# A minibinder for a type III secretion chaperone

A tryptophan on a strand stands out in the otherwise mostly helical binding site of our target, a type III secretion system chaperone from Hydrogenophaga. Our binder is a miniprotein of 65 residues. All structures and outcomes here come from a structural model, so they are plausible predictions that no experiment has checked.

Target sequence: MHPSELERCLQQAAELSGIHALLRHPEHDDMWSVVLDGSAVLYAESEPARGRLSLWAELGLLADPQQRDAVHGLMARYAASVERSRIVLGDAGVYELHSHWPLRPGRPADLAALFDHIAPVVHSWREILARPPVERPPPATLDACLAELAVRYCV

Starting binder sequence: MYINGLEFTEQEIINFFRFFLFQSEDDEEAFEKLPYLLFDPGEDYKGTENYKEVKELIEKYIKEN

That tryptophan is the target's Trp101. Every target residue we discuss is numbered 67 or higher, so lower numbers always belong to the binder. The binder approaches the site with its second strand and its first two helices. Each mutant is made from the template, meaning the best design so far, and is compared with it.

## 1. F8R

Replacing Phe8, on the binder's second strand, with arginine is predicted to weaken binding. The phenylalanine lies against the target's Leu74 and Ile128, whereas arginine reaches only Leu74. A flexible, charged side chain is probably a poor substitute for a flat ring between these aliphatic residues. New contacts elsewhere, including binder Phe16 with target Tyr78, do not make up the difference, and we keep the starting design.

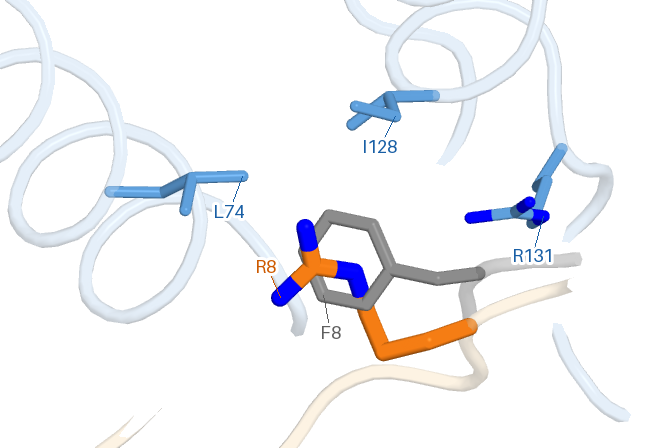
F8R beside the target's Leu74, Ile128 and Arg131, with the old side chain in gray, the new one in orange and target residues in blue. Throughout, dashed lines are the polar contacts of just the one model drawn; a bond that most other predictions lack is treated as absent in the text.

## 2. G5D

With aspartate in place of Gly5, in a binder loop, the design ranks better. Both residues only graze the target's Gln67 and Ala70, so the local contacts do not explain the gain.

The differences lie farther off. Binder Phe16 meets Tyr78, Leu37 rests against Arg77, and Lys33 forms a hydrogen bond to the backbone of Ser81, while Glu12 leaves Ile128 and Gln23 loses its bond to Ser85. The binder may be settling a little differently on the site. G5D enters the template.

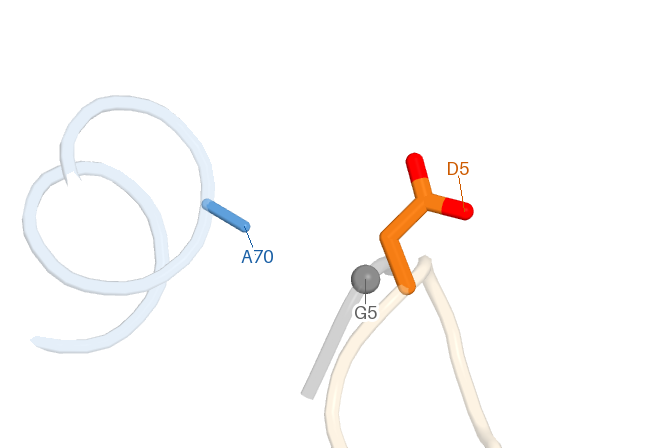
G5D with the target's Ala70.

## 3. F22Y

Predicted affinity increases when Phe22, in the binder's first helix, becomes tyrosine. The ring keeps its contacts with the target's Trp101, Ala113, Leu114 and His117, and the new side chain adds a hydrogen bond to the backbone of Leu114. Binder Asn15 also gains a bond to the backbone of Pro120, and Phe19 reaches Val82.

Tyrosine plausibly suits this spot because it preserves the aromatic packing while its hydroxyl finds a polar partner. We carry it forward, and the template is now G5D/F22Y.

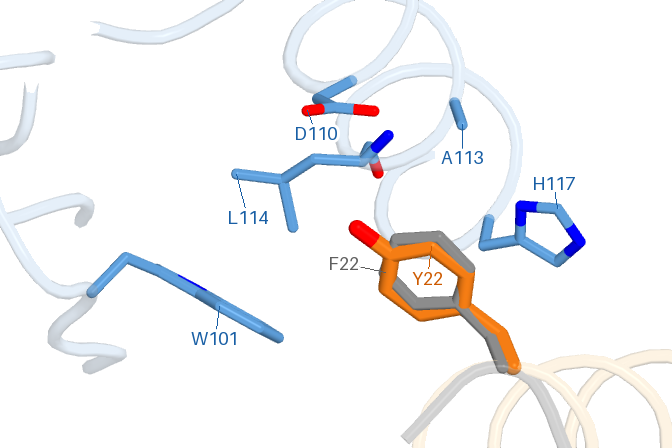
F22Y among the target's Trp101, Asp110, Ala113, Leu114 and His117.

## 4. F17Y

The same exchange at Phe17, also in the first helix, leaves the ranking essentially unchanged. Neither ring makes a lasting contact with the target, so this hydroxyl apparently has nothing to offer the interface. The template keeps Phe17.

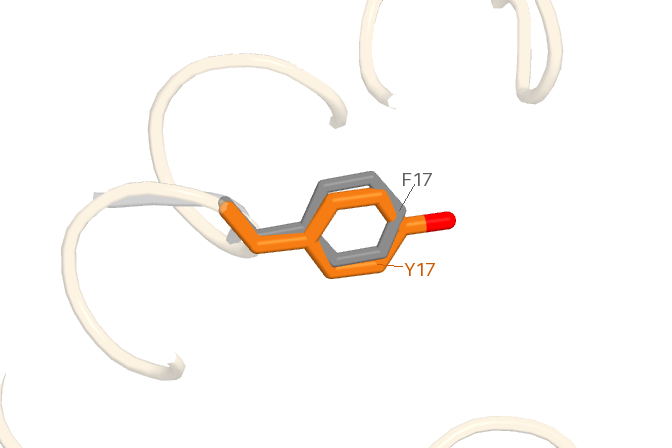
F17Y, with no target residue near enough to be drawn.

## 5. D5G

Returning Asp5 to glycine has no clear effect on predicted affinity. As before, either residue merely brushes the target's Gln67 and Ala70. With Tyr22 present, the earlier advantage of aspartate is no longer apparent, which warns us against treating it as essential. Asp5 stays because the reversion is no improvement.

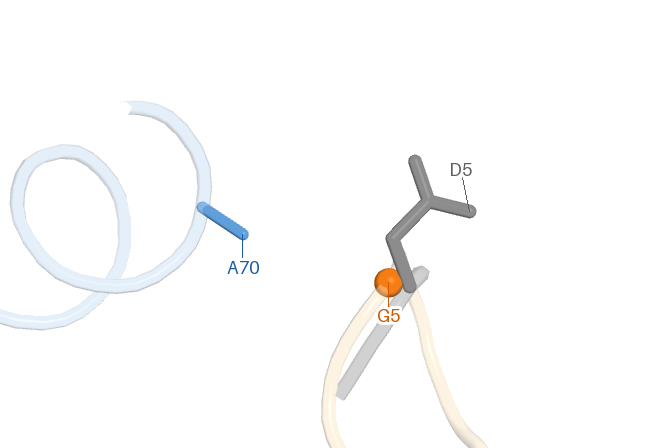
D5G with the target's Ala70.

## 6. F19M

Methionine at position 19, in the first helix, ranks level with the template's phenylalanine. Both touch the target's Val82, Trp101, His117, Ile118 and Val121. Nearby contacts shift, with binder Phe16 leaving Val121 and Gln23 moving from Trp101 to Val82.

Methionine is large, nonpolar and adaptable, so this pocket seems to ask for hydrophobic bulk without insisting on a ring. We retain Phe19.

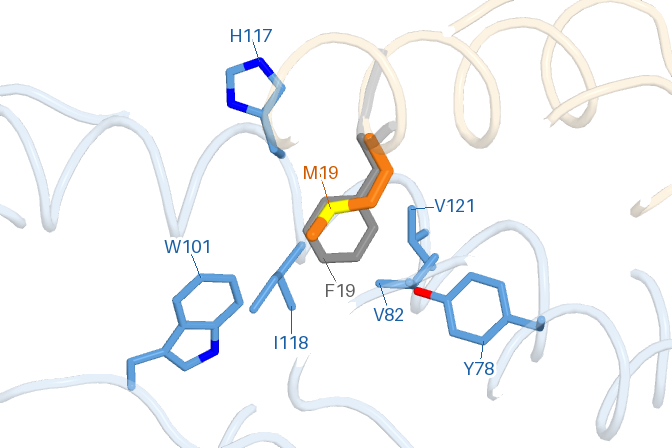
F19M surrounded by the target's Tyr78, Val82, Trp101, His117, Ile118 and Val121.

## 7. E12D

Shortening Glu12 to aspartate in the first helix is expected to hurt. The glutamate lies against the target's Ser124 and forms a salt bridge with Arg131, close to the similarly charged Glu127. Aspartate preserves all of this, and even adds a hydrogen bond to Ser124 and contact with Ile128.

However, binder Leu6 and Phe8 both lose Leu74, and Asn15 loses its bond to Pro120. One reading is that the shorter acid reaches its partners only by shifting the binder, at the expense of nonpolar packing. Glu12 remains.

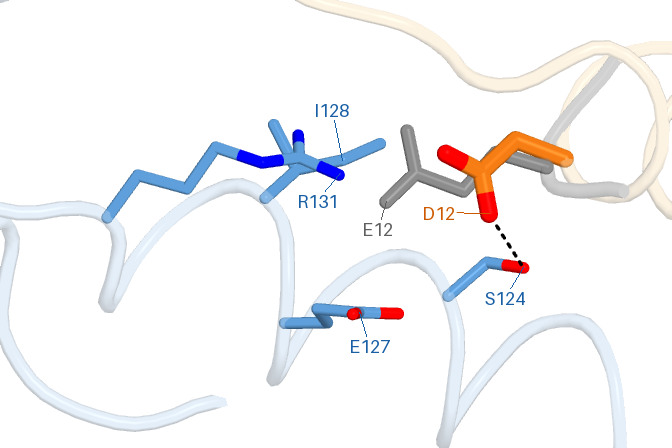
E12D near the target's Ser124, Glu127, Ile128 and Arg131.

## 8. F8V

Valine in place of the strand residue Phe8 ranks worse. Where the ring sits firmly against the target's Leu74 and Ile128, valine makes only glancing contact with them and with Arg131. Binder Leu6 and Glu12 pick up Ile128, but Lys33 loses Ser81.

Valine is nonpolar and well suited to strands, so the likely problem is size. Taken with F8R, this suggests that the position needs both reach and hydrophobic character. The template keeps its phenylalanine.

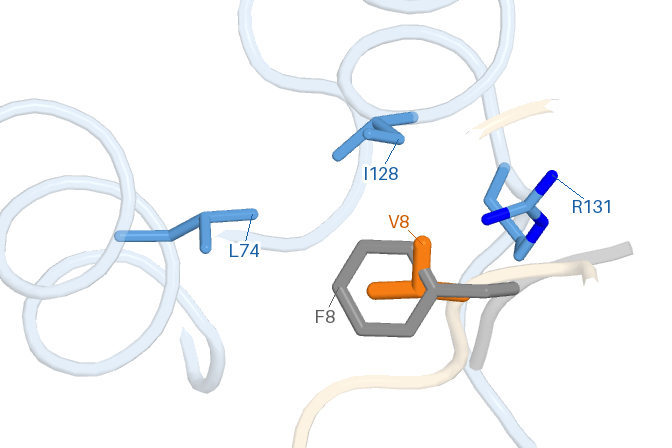
F8V beside the target's Leu74, Ile128 and Arg131.

## 9. L37R

Predicted affinity decreases sharply when arginine replaces Leu37 in the binder's second helix. Leucine nestles against the target's Leu74, Arg77 and Tyr78, and its backbone forms a hydrogen bond with Arg77. Arginine keeps that bond and adds others, to Ser81 and the backbone of Arg77, but it abandons Leu74 and Tyr78.

The extra hydrogen bonds apparently cannot replace the lost nonpolar contact. Putting a positive charge next to Arg77 may add to the cost. We keep Leu37.

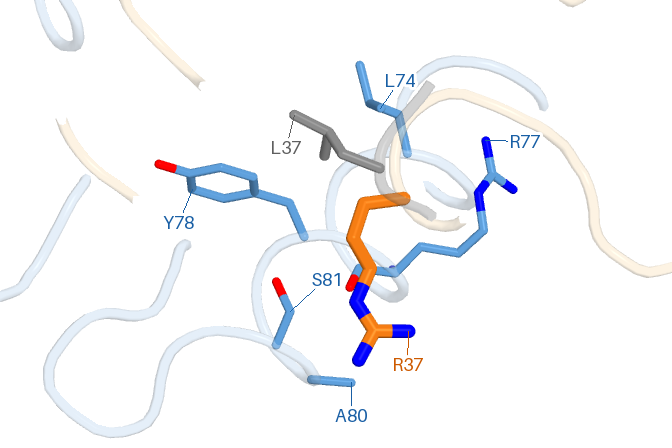
L37R with the target's Leu74, Arg77, Tyr78, Ala80 and Ser81.

## 10. F16N

Exchanging Phe16 in the first helix for asparagine is predicted to weaken binding. The ring spans the target's Tyr78, Val121, Ser124, Trp125 and Ile128. Asparagine retains only Trp125, to which it forms a hydrogen bond, and binder Leu6 and Phe8 also come away from Leu74.

A small amide probably leaves much of this broad, largely hydrophobic surface uncovered. Phe16 stays in the template.

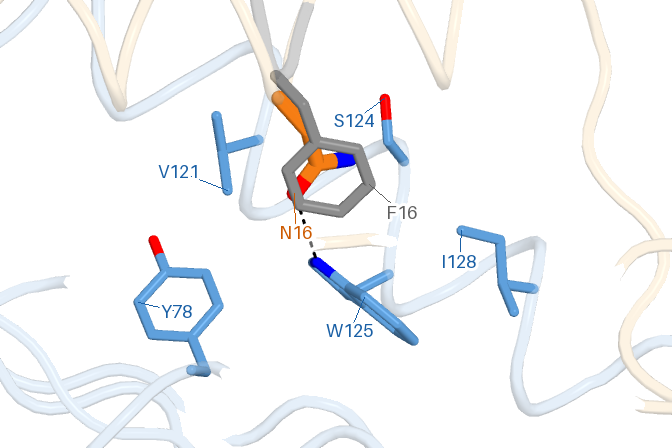
F16N among the target's Tyr78, Val121, Ser124, Trp125 and Ile128.

## 11. E7L

Leucine for Glu7, on the second strand, is expected neither to help nor to hurt. Both residues lie against the target's Arg131 and bond to it through their own backbone. That bond needs no particular side chain, which may be why the negative charge is dispensable. The template is unchanged.

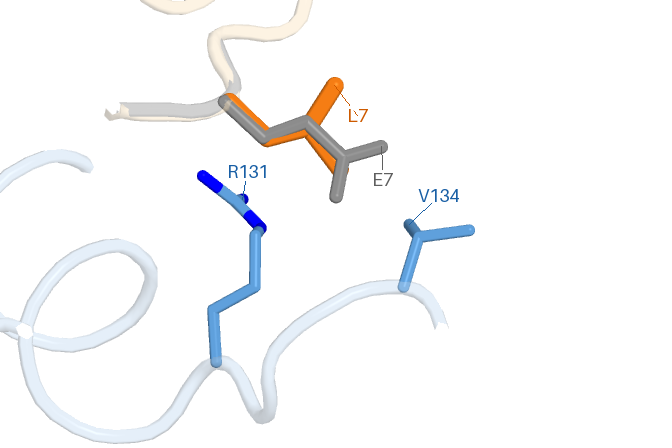
E7L next to the target's Arg131 and Val134.

## 12. F20L

Trimming Phe20 to leucine in the first helix makes little difference to the ranking. The phenylalanine touches the target's Ser81 and Val82, and leucine keeps only Val82. Binder Lys33 also loses Ser81, and Tyr36 loses its backbone bond to Arg77, while Gln23 gains contact with Glu83.

A smaller nonpolar residue seems sufficient here, and the contacts with Ser81 appear to matter little. With nothing gained, we keep Phe20.

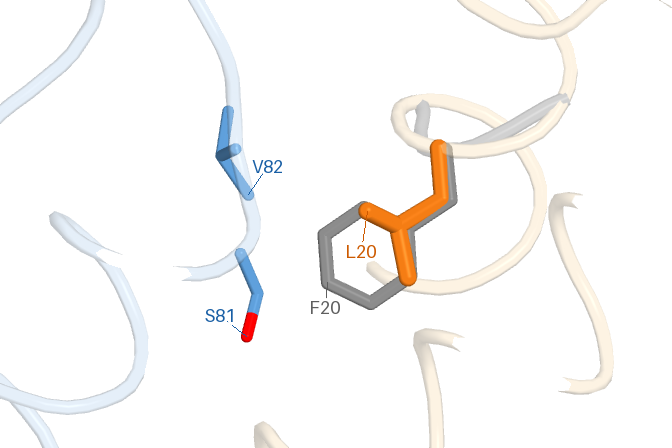
F20L beside the target's Ser81 and Val82.

## 13. Q23L

Predicted affinity holds steady when Gln23, late in the first helix, becomes leucine. Glutamine rests against the target's Trp101 and forms a hydrogen bond to the backbone of Glu83. Leucine keeps Trp101 and trades the bond for contact with Val82. The polar and nonpolar options appear to be of similar value, and Gln23 remains.

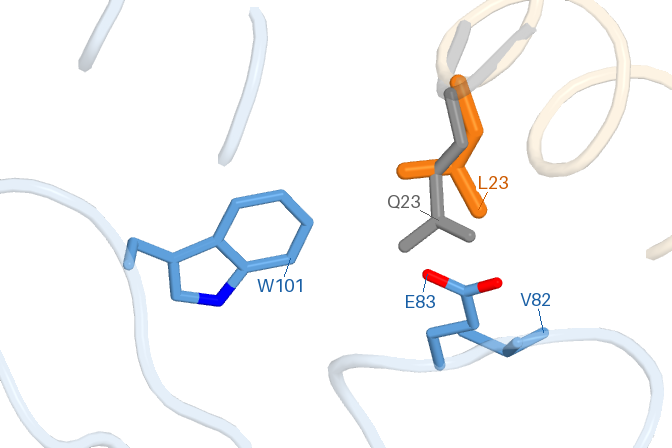
Q23L with the target's Val82, Glu83 and Trp101.

## 14. L37Q

Glutamine at position 37 of the second helix ranks far worse than leucine. It preserves the backbone bond to the target's Arg77 and still touches Tyr78, but no longer lies against Leu74 or Arg77. Binder Phe16 also loses Tyr78, and Phe19 loses Val82.

Glutamine is neutral, so charge repulsion cannot be the common explanation at this position. Both replacements are polar and both give up Leu74, which points to leucine's hydrophobic fit as the important feature. The template keeps Leu37.

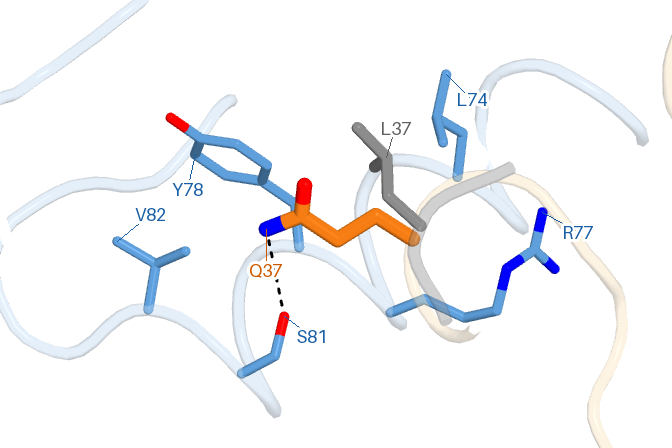
L37Q with the target's Leu74, Arg77, Tyr78, Ser81 and Val82.

## 15. R18L

Changing Arg18 in the first helix to leucine yields a design that ranks on a par with the template. Arginine lies along the target's His117, which leucine hardly reaches. Binder Phe19 and Tyr22 also contact that histidine, perhaps making the arginine's contribution redundant. The substitution is not carried forward.

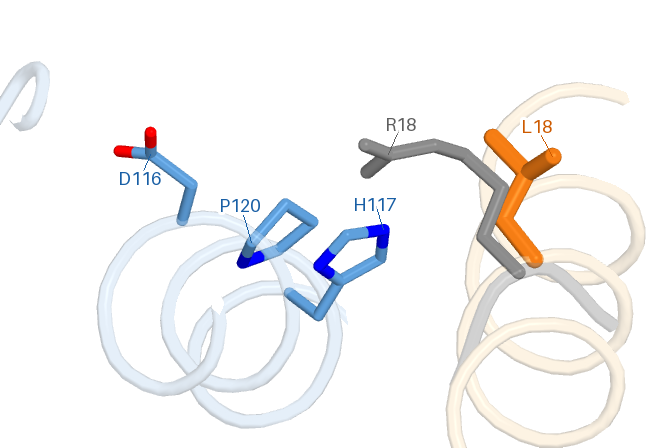
R18L near the target's Asp116, His117 and Pro120.

## 16. F39W

Enlarging the binder loop residue Phe39 to tryptophan brings no appreciable change in predicted affinity. Phenylalanine only skims the target's Arg77. Tryptophan bonds to it through the backbone, and binder Asp40 gains a salt bridge with the same arginine. Meanwhile, Tyr36 loses its own bond to Arg77 and Lys33 leaves Ser81. The gains and losses may simply cancel, and we retain Phe39.

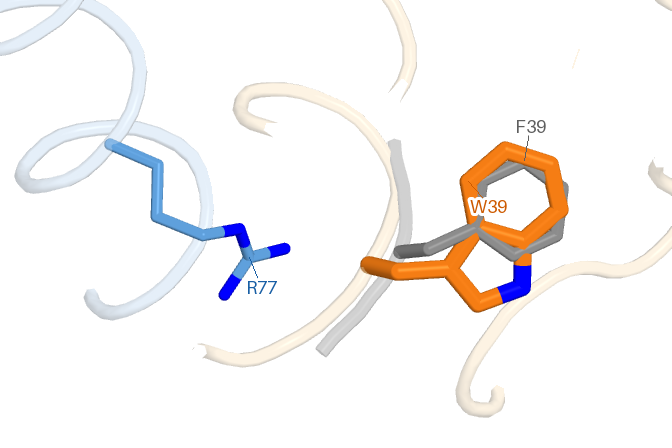
F39W beside the target's Arg77.

## What this target wants from a binder

The best design is G5D/F22Y. It ranks far better than the starting binder, and its interface is predicted with confidence.

Final binder sequence: MYINDLEFTEQEIINFFRFFLYQSEDDEEAFEKLPYLLFDPGEDYKGTENYKEVKELIEKYIKEN

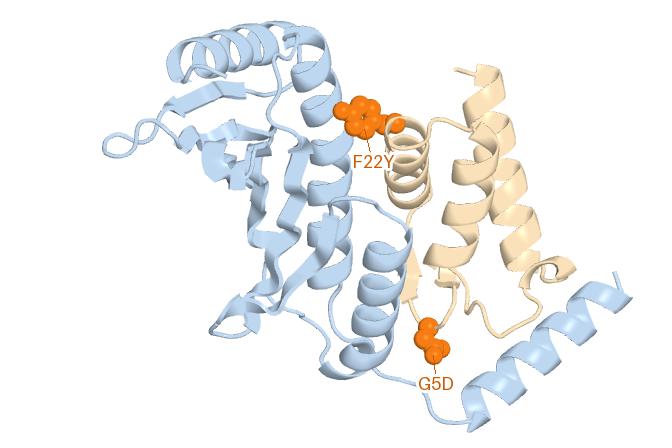
The final complex, with the target in pale blue, the binder in pale orange and the side chains changed by G5D/F22Y as orange spheres.

The predictions favor a mainly hydrophobic interface. Binder position 37 is the most sensitive one tested and prefers leucine against the target's Leu74, Arg77 and Tyr78. Positions 8 and 16 favor large nonpolar rings, the first between Leu74 and Ile128 and the second across the surface around Trp125. Beside Trp101, position 19 accepts phenylalanine or methionine, while position 22 favors tyrosine, which combines ring packing with a hydrogen bond to the backbone of Leu114. At position 12, the longer glutamate is the preferred partner for Arg131.

Binder positions 7, 17, 18, 20, 23 and 39 tolerate the substitutions tried, and the benefit of Asp5 is uncertain. The predictions argue against polar or charged side chains in place of Phe8, Phe16 or Leu37, against shrinking Phe8 or Glu12, and against buying new hydrogen bonds at the cost of packing around the target's Leu74.